# Reading a minibinder's interface with a Flavobacterium thioredoxin family protein

The starting design is an 89-residue helical minibinder that sits against a thioredoxin family protein from Flavobacterium, using its second and third helices.

Target sequence: MKKIVSITLLLFAVSFGYSQKSYGISFKELEQKMAQQPRPILIKMYTGWCAICKIQDKQIEKDSALQQLFANNYYYIELDAESREPITFNTTIYTFIPHGTGGLHALAALLGDAKGAYPSWVLLSPDYKIEARYNGLIKSRELVKILSQFSEQH

Starting binder: QSLREAMERALRRIEREARREVRRAGGSDRRRLERELERLFRQLESAIDFADDDAEELKEYLEAIAQSSGPFRDIVEQFMNFLDEVINQ

Folding the sequences together gives this model.
């Protein structure tokens, strides 16, 4: 038996975990988690060129109450709007749409608007209905207020 | 006047100058440069509004934007220098 196979599986598992924040989940996890326990879904869209998206991330990282809302009351997911990876969302597979030397992920096109303003926020109900959209930076205390009120009503 | 208002005035002045220069000298890259400038100035505006009157937060935000600005880093450094002038007077 080649020990190389065992080492490869270990490295693959570790690499898979490093792309994920402790208070969020991946799209790969979402379908199983929704089947087990439906929750509202909060998606923050970003791009590699969006410097202010990192400002938003730092605001989230400093706010433990917001992180607890993300982890306990929502499925929080970050979407690279220019991702080249296929994404399954609500049983449909979405792929990258090329445009010249760049493009846009089809899921980002479905969830967002055509303006390409980031960060971009989408709130979905437990039955995958879009409840709200917002483009831009949001203060972490404002997010806590909005998400607490929405969670109490649902 | 507030810090946010001072930085917004500087933003509008520098934006007009940068857009004028790209229109004048852009050549075959003009449309790409115009898109990149628009992205930059929207982010600078968002950072100024988000920091409001907090100069330390704004400086941190401008440093993050500068690291991602590529050929337009000097524009962000102009804003950072102006911020330093405002808070040191």

On binder helix 2, Arg39 rests against target Trp49, while Gln43 touches target Ile52 and hydrogen-bonds to the backbone of Ala51 and Ile52. Binder Phe50 lies among target Gln59, Leu137, Ile138 and Lys139, with a backbone hydrogen bond to Lys139. On helix 3, Tyr61 meets target Ile55 and Ile65 meets target Ile52.

Every structure and binding outcome here is computed, not measured. Each round makes substitutions in the incumbent, the best binder so far, and is judged against it.

## Round 1: Q43F/F50W

Under Q43F/F50W, predicted affinity moves sharply downward. The variant has no reliable placement on the target. Phenylalanine cannot make Gln43's side-chain hydrogen bonds, and tryptophan may crowd the space Phe50 occupies, but the two effects cannot be separated.

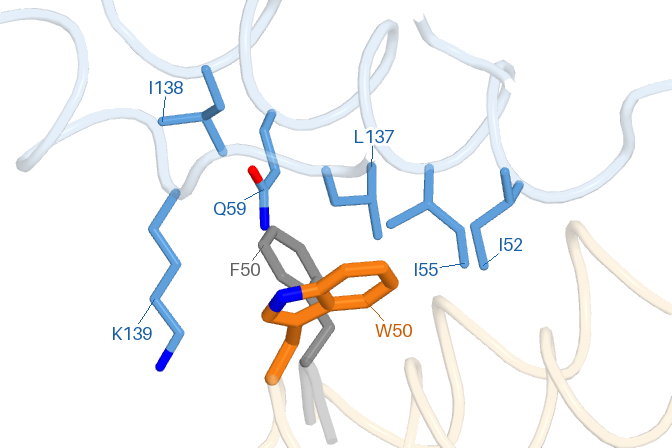
F50W near target Gln59, Leu137, Ile138 and Lys139, with the old side chain gray, the new one orange and target residues blue. Each close-up shows one of several predicted models, with close polar atoms joined by dashes; the text follows the consensus of the predictions, so the two can differ.

## Round 2: F50D

The F50D variant is predicted to perform on par with the incumbent. Asp50 touches only target Gly136 and Leu137, and binder Gln43 and Ile65 let go of target Ile52. Binder Arg35 gains a hydrogen bond to target Thr101, which may compensate. The ring is evidently replaceable in this background, but Phe50 stays.

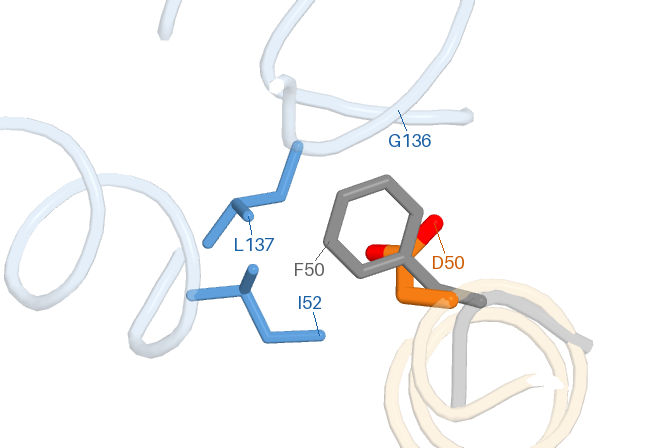
F50D by target Gly136 and Leu137, with the old binder laid onto the new pose.

## Round 3: R39W/F50D

If R39W/F50D is introduced, binding is expected to weaken greatly. No dependable pose emerges. Since F50D alone is neutral, suspicion falls on replacing Arg39 beside target Trp49, either in itself or combined with losing Phe50.

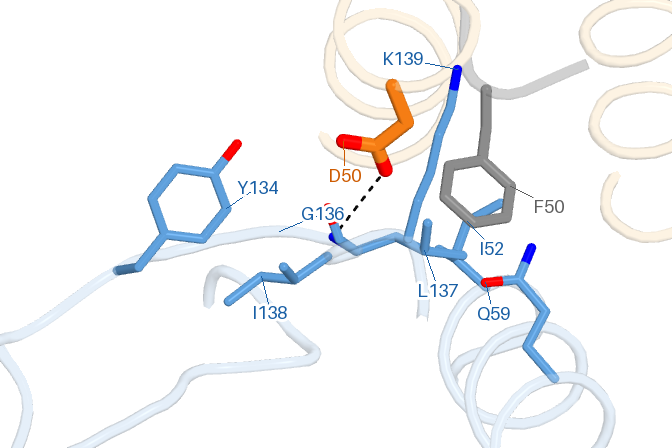
F50D near target Gly136, Leu137 and Lys139.

## Round 4: R39P/Y61F

With R39P/Y61F, predicted affinity falls steeply, and the pose is again uncertain. Proline tends to disrupt helices and lacks arginine's reach toward target Trp49. Removing the hydroxyl of Tyr61, beside target Ile55, looks milder but is not tested separately.

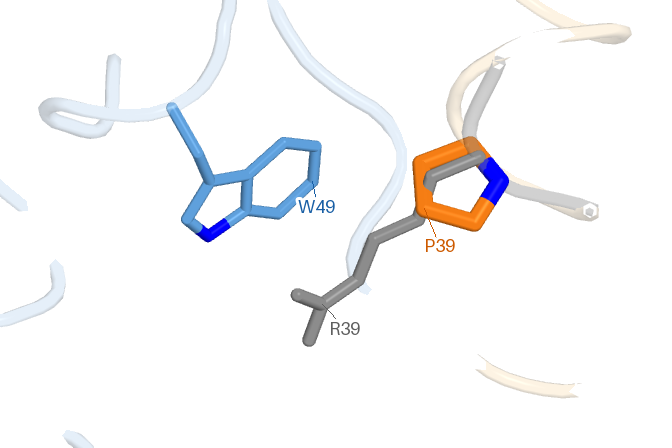
R39P by target Trp49, with the variant laid onto the earlier design's pose.

## Round 5: R39K/F50E

For R39K/F50E, the prediction is a large loss of affinity, with no trustworthy pose. Lysine keeps the charge but lacks the flat guanidinium group that can stack on target Trp49. Glutamate brings charge to Phe50's partly hydrophobic site, so either could contribute.

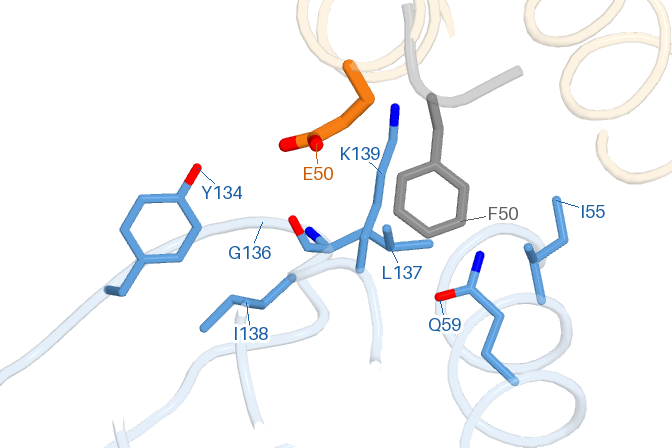
F50E near target Gln59, Leu137 and Lys139.

## Round 6: R39M

The R39M variant is predicted to bind less strongly, and it cannot be placed with confidence. This isolates position 39. A long, flexible side chain is apparently not enough, which suggests that target Trp49 favors arginine's charged, planar tip.

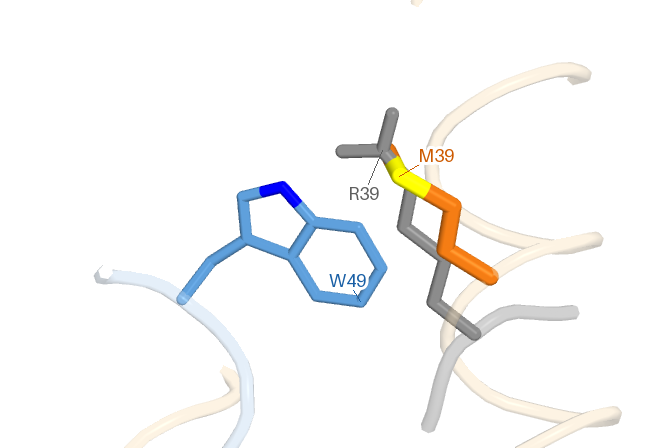
R39M beside target Trp49.

## Round 7: R4A

Under R4A, predicted affinity moves strongly upward, and the variant becomes the incumbent. Position 4, on helix 1, has no lasting contact with the target before or after. Binder Ser68 newly touches target Ala51, but that hardly explains so large a gain. Alanine may help indirectly by favoring the helix.

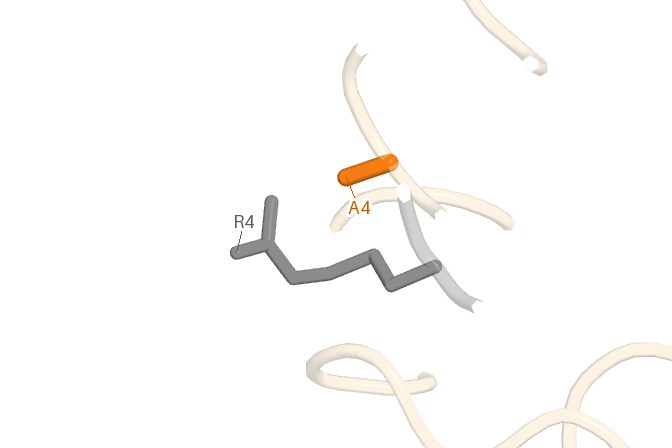
R4A, with no target residue close enough to draw.

## Round 8: F50H/E57D

The F50H/E57D variant is predicted to perform far worse than the incumbent. Asp57 keeps Glu57's salt bridge to target Lys139. His50, however, touches only target Gly136, giving up Phe50's site, which now includes target Ile55. The binder shifts toward target Trp49 and Thr101, and Gln43 and Ile65 lose target Ile52. Round 2 tolerates similar losses, so these contacts are at best a partial explanation.

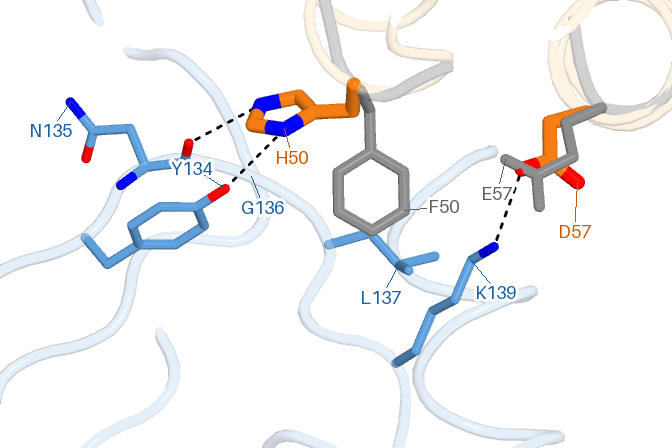
F50H/E57D near target Gly136, Leu137 and Lys139, with the old binder laid onto the new pose.

## Round 9: D52E/S68M

If D52E/S68M is introduced, predicted binding improves greatly, and both substitutions carry forward. In a binder loop, Glu52 forms a salt bridge to target Arg141, where the shorter aspartate has no regular partner. Met68 gives up serine's hydrogen bond to target Lys54 but lies against target Trp49, Ala51 and Lys54. Extra reach plausibly helps at both positions, though neither can claim the gain alone.

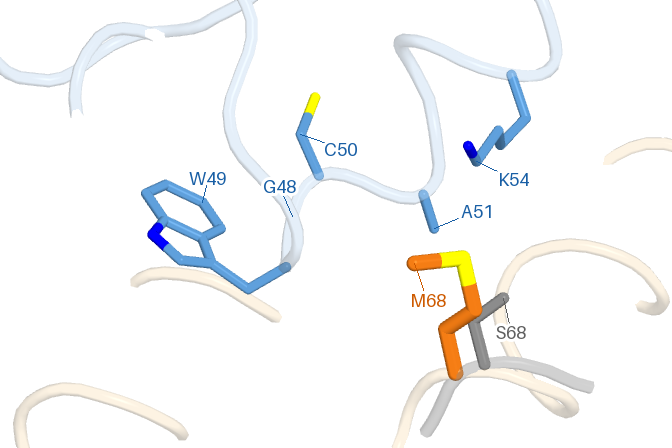
S68M beside target Trp49, Ala51 and Lys54.

## Round 10: Q43F/S46Y

With Q43F/S46Y, predicted affinity falls. Phe43 covers target Ala51 and Ile52 but cannot hydrogen-bond to their backbone. Tyr46 presses against target Ile52 and Leu137, which serine only grazes. Binder Asp49 and Glu52 gain salt bridges to target Lys139, but Arg39 leaves target Trp49 and Arg42 loses its hydrogen bond to the backbone of target Lys115. The added bulk seems not to repay these losses.

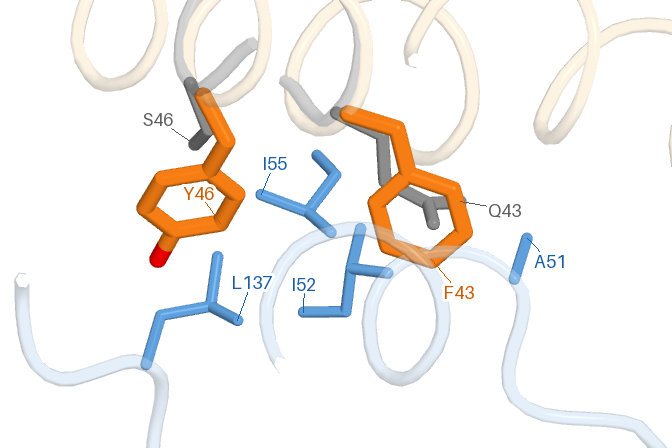
Q43F/S46Y near target Ala51, Ile52 and Leu137, with the old binder laid onto the new pose.

## Round 11: R35I

For R35I, the prediction is essentially unchanged affinity. Neither side chain engages the target consistently in this pose, so the incumbent keeps Arg35.

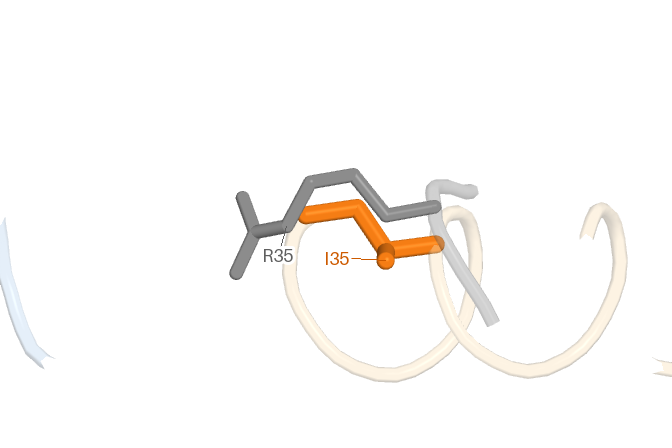
R35I, with no target residue near enough to show.

## Round 12: E52L/M68E

The E52L/M68E variant is predicted to bind much less strongly. Leu52 cannot keep the salt bridge to target Arg141. Glu68 pairs with target Lys54 and still touches Ala51, but loses Trp49. The pose shifts, moving binder Gln43 from target Ile52 to Trp49. Both positions from round 9 change again, so their contributions remain entangled.

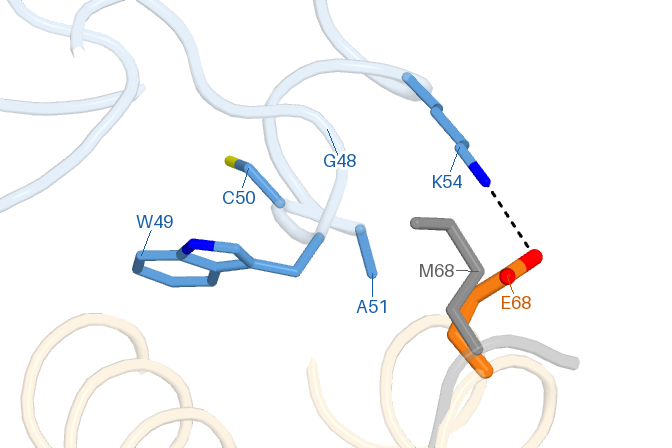
M68E near target Trp49, Ala51 and Lys54.

## Round 13: Q43G/F50A

Under Q43G/F50A, predicted affinity moves far downward. Gly43 loses the hydrogen bonds to the target backbone, and Ala50 only brushes target Ile55, Gln59 and Leu137. The binder resettles, with Ser46 on target Ile52 and Ala47 on target Ile55, while Glu52 replaces Glu57 at target Lys139. Such small side chains probably leave the interface underfilled, and glycine may also loosen the helix.

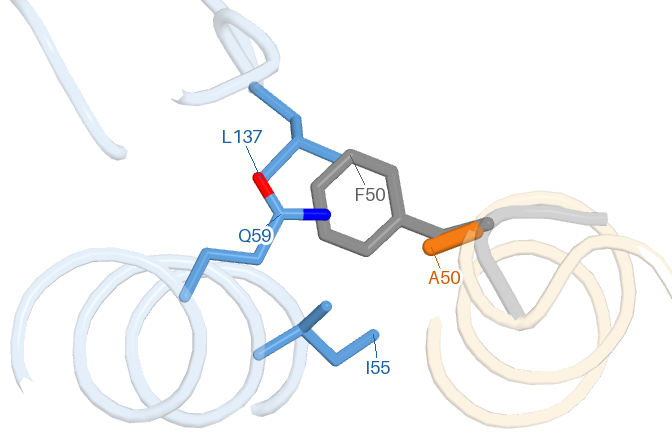
F50A near target Ile55, Gln59 and Leu137, with the old binder laid onto the new pose.

## Round 14: K59R/A64I

The K59R/A64I variant is predicted to outperform the incumbent, and replaces it. Binder position 59 stays clear of the target. Ala64 only skims target Ala51 and Ile55, whereas Ile64 fits against target Ile55 and Lys58. Binder Ile65 also reaches target Ile55 and Glu60 pairs with target Lys62, although Arg42 loses target Lys115. Fuller hydrophobic coverage is a plausible cause, but A64I is not tested alone.

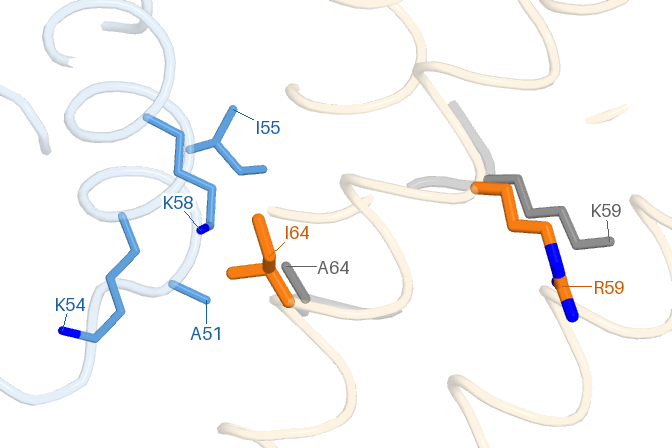
K59R/A64I, with target Ala51, Lys54, Ile55 and Lys58 drawn.

## Round 15: Y61P

If Y61P is introduced, binding is expected to weaken. Pro61 still touches target Ile55, and binder Glu60 joins it, but Phe50 and Ile65 lose that residue and the salt bridge to target Lys62 breaks. Binder Arg42 and Ser46 gain hydrogen bonds to the target backbone, apparently without making up the difference. Proline probably distorts helix 3.

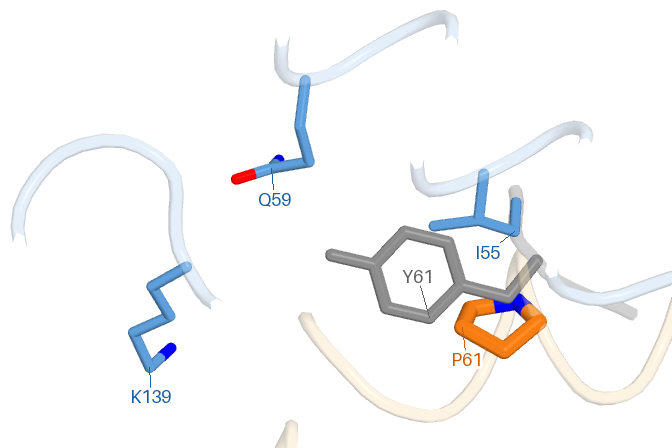
Y61P near target Ile55, Gln59 and Lys139.

## Round 16: R39Y/F50I

With R39Y/F50I, predicted affinity falls sharply. Tyr39 retains contact with target Trp49, but Ile50 reaches only target Ile55 and Leu137. Binder Gln43 loses its hydrogen bonds to the target backbone, and Glu52 takes over from Glu57 at target Lys139. Keeping both positions in contact is evidently not enough.

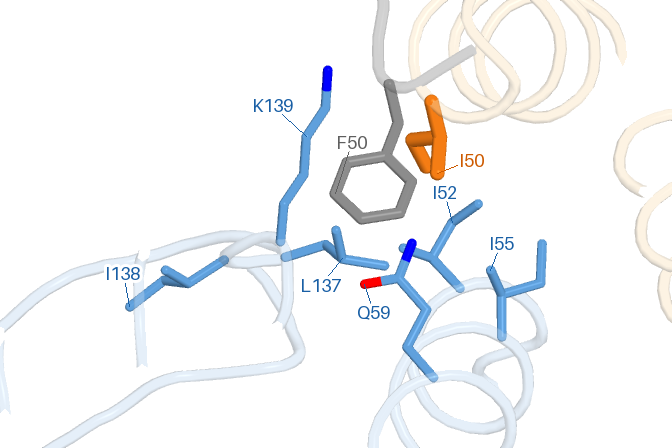
F50I near target Ile55, Gln59, Leu137 and Lys139.

## Round 17: F50I/I64L

For F50I/I64L, the prediction is a large loss of affinity. Ile50 keeps the backbone hydrogen bond to target Lys139, but its side chain meets only target Ile52 and Leu137. Leu64 holds target Ile55 while trading Lys58 for Lys54. Binder Ile65 loses target Ile55, and Glu52 again displaces Glu57 at target Lys139. Both substitutions preserve hydrophobicity, so shape seems to matter, though F50I is never isolated.

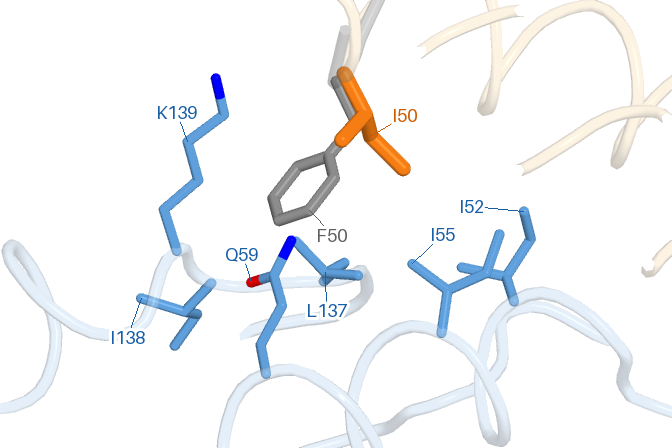
F50I near target Ile52, Leu137 and Lys139.

## Round 18: I14L

The I14L variant is predicted to bind about as strongly as the incumbent. This conservative swap on helix 1 creates no target contact and is not kept.

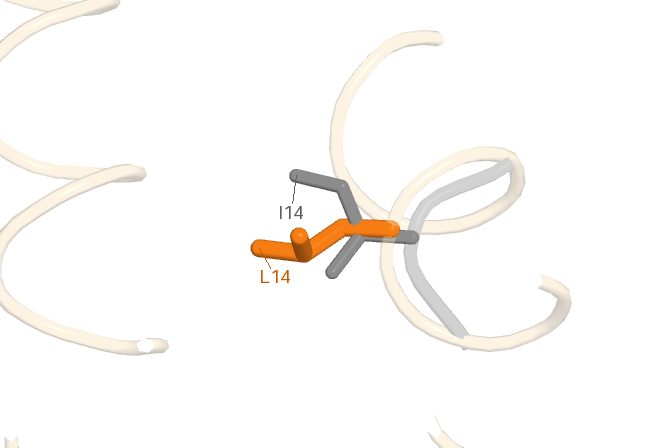
I14L, with no target residue within drawing range.

## What this target wants from a binder

The best design is the round 14 variant, R4A/D52E/K59R/A64I/S68M, with a confidently modelled interface and far better predicted binding than the start.

Final binder: QSLAEAMERALRRIEREARREVRRAGGSDRRRLERELERLFRQLESAIDFAEDDAEELREYLEIIAQMSGPFRDIVEQFMNFLDEVINQ

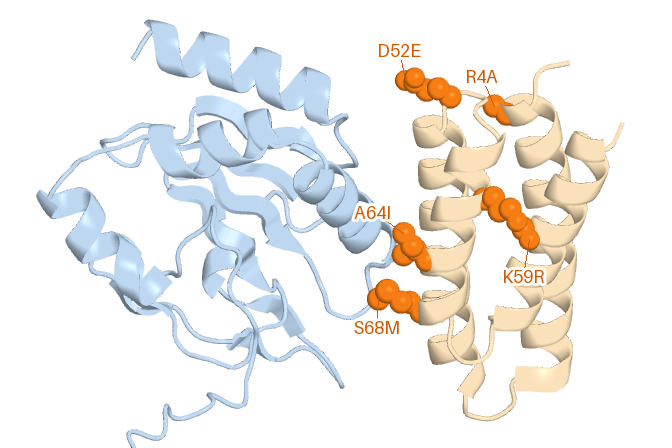
The final complex, with the target pale blue, the binder pale orange and side chains that differ from the start as orange spheres.

On binder helix 2, the predictions favor arginine at 39 against target Trp49, and glutamine at 43 to hydrogen-bond with the backbone of target Ala51 and Ile52. They favor phenylalanine at 50, spanning target Ile55, Gln59 and Leu137 through Lys139. That preference is qualified: the only isolated change at 50, to aspartate, is neutral, and Gln43 is never changed alone.

On helix 3, they favor hydrophobic coverage. Tyr61, Ile64 and Ile65 surround target Ile55, while Met68 reaches target Trp49, Ala51 and Lys54. Binder Glu57 and Glu60 flank this patch, pairing with target Lys139 and Lys62.

Ala4 brings a large predicted gain without touching the target. Glu52 and Arg59 arrive in successful pairs, but neither is among the final interface contacts, so their value is uncertain.

The predictions argue against proline in the contact helices, replacing Arg39, and paired changes that strip side chains from positions 43 and 50 or add aromatic bulk at 43 and a neighboring site.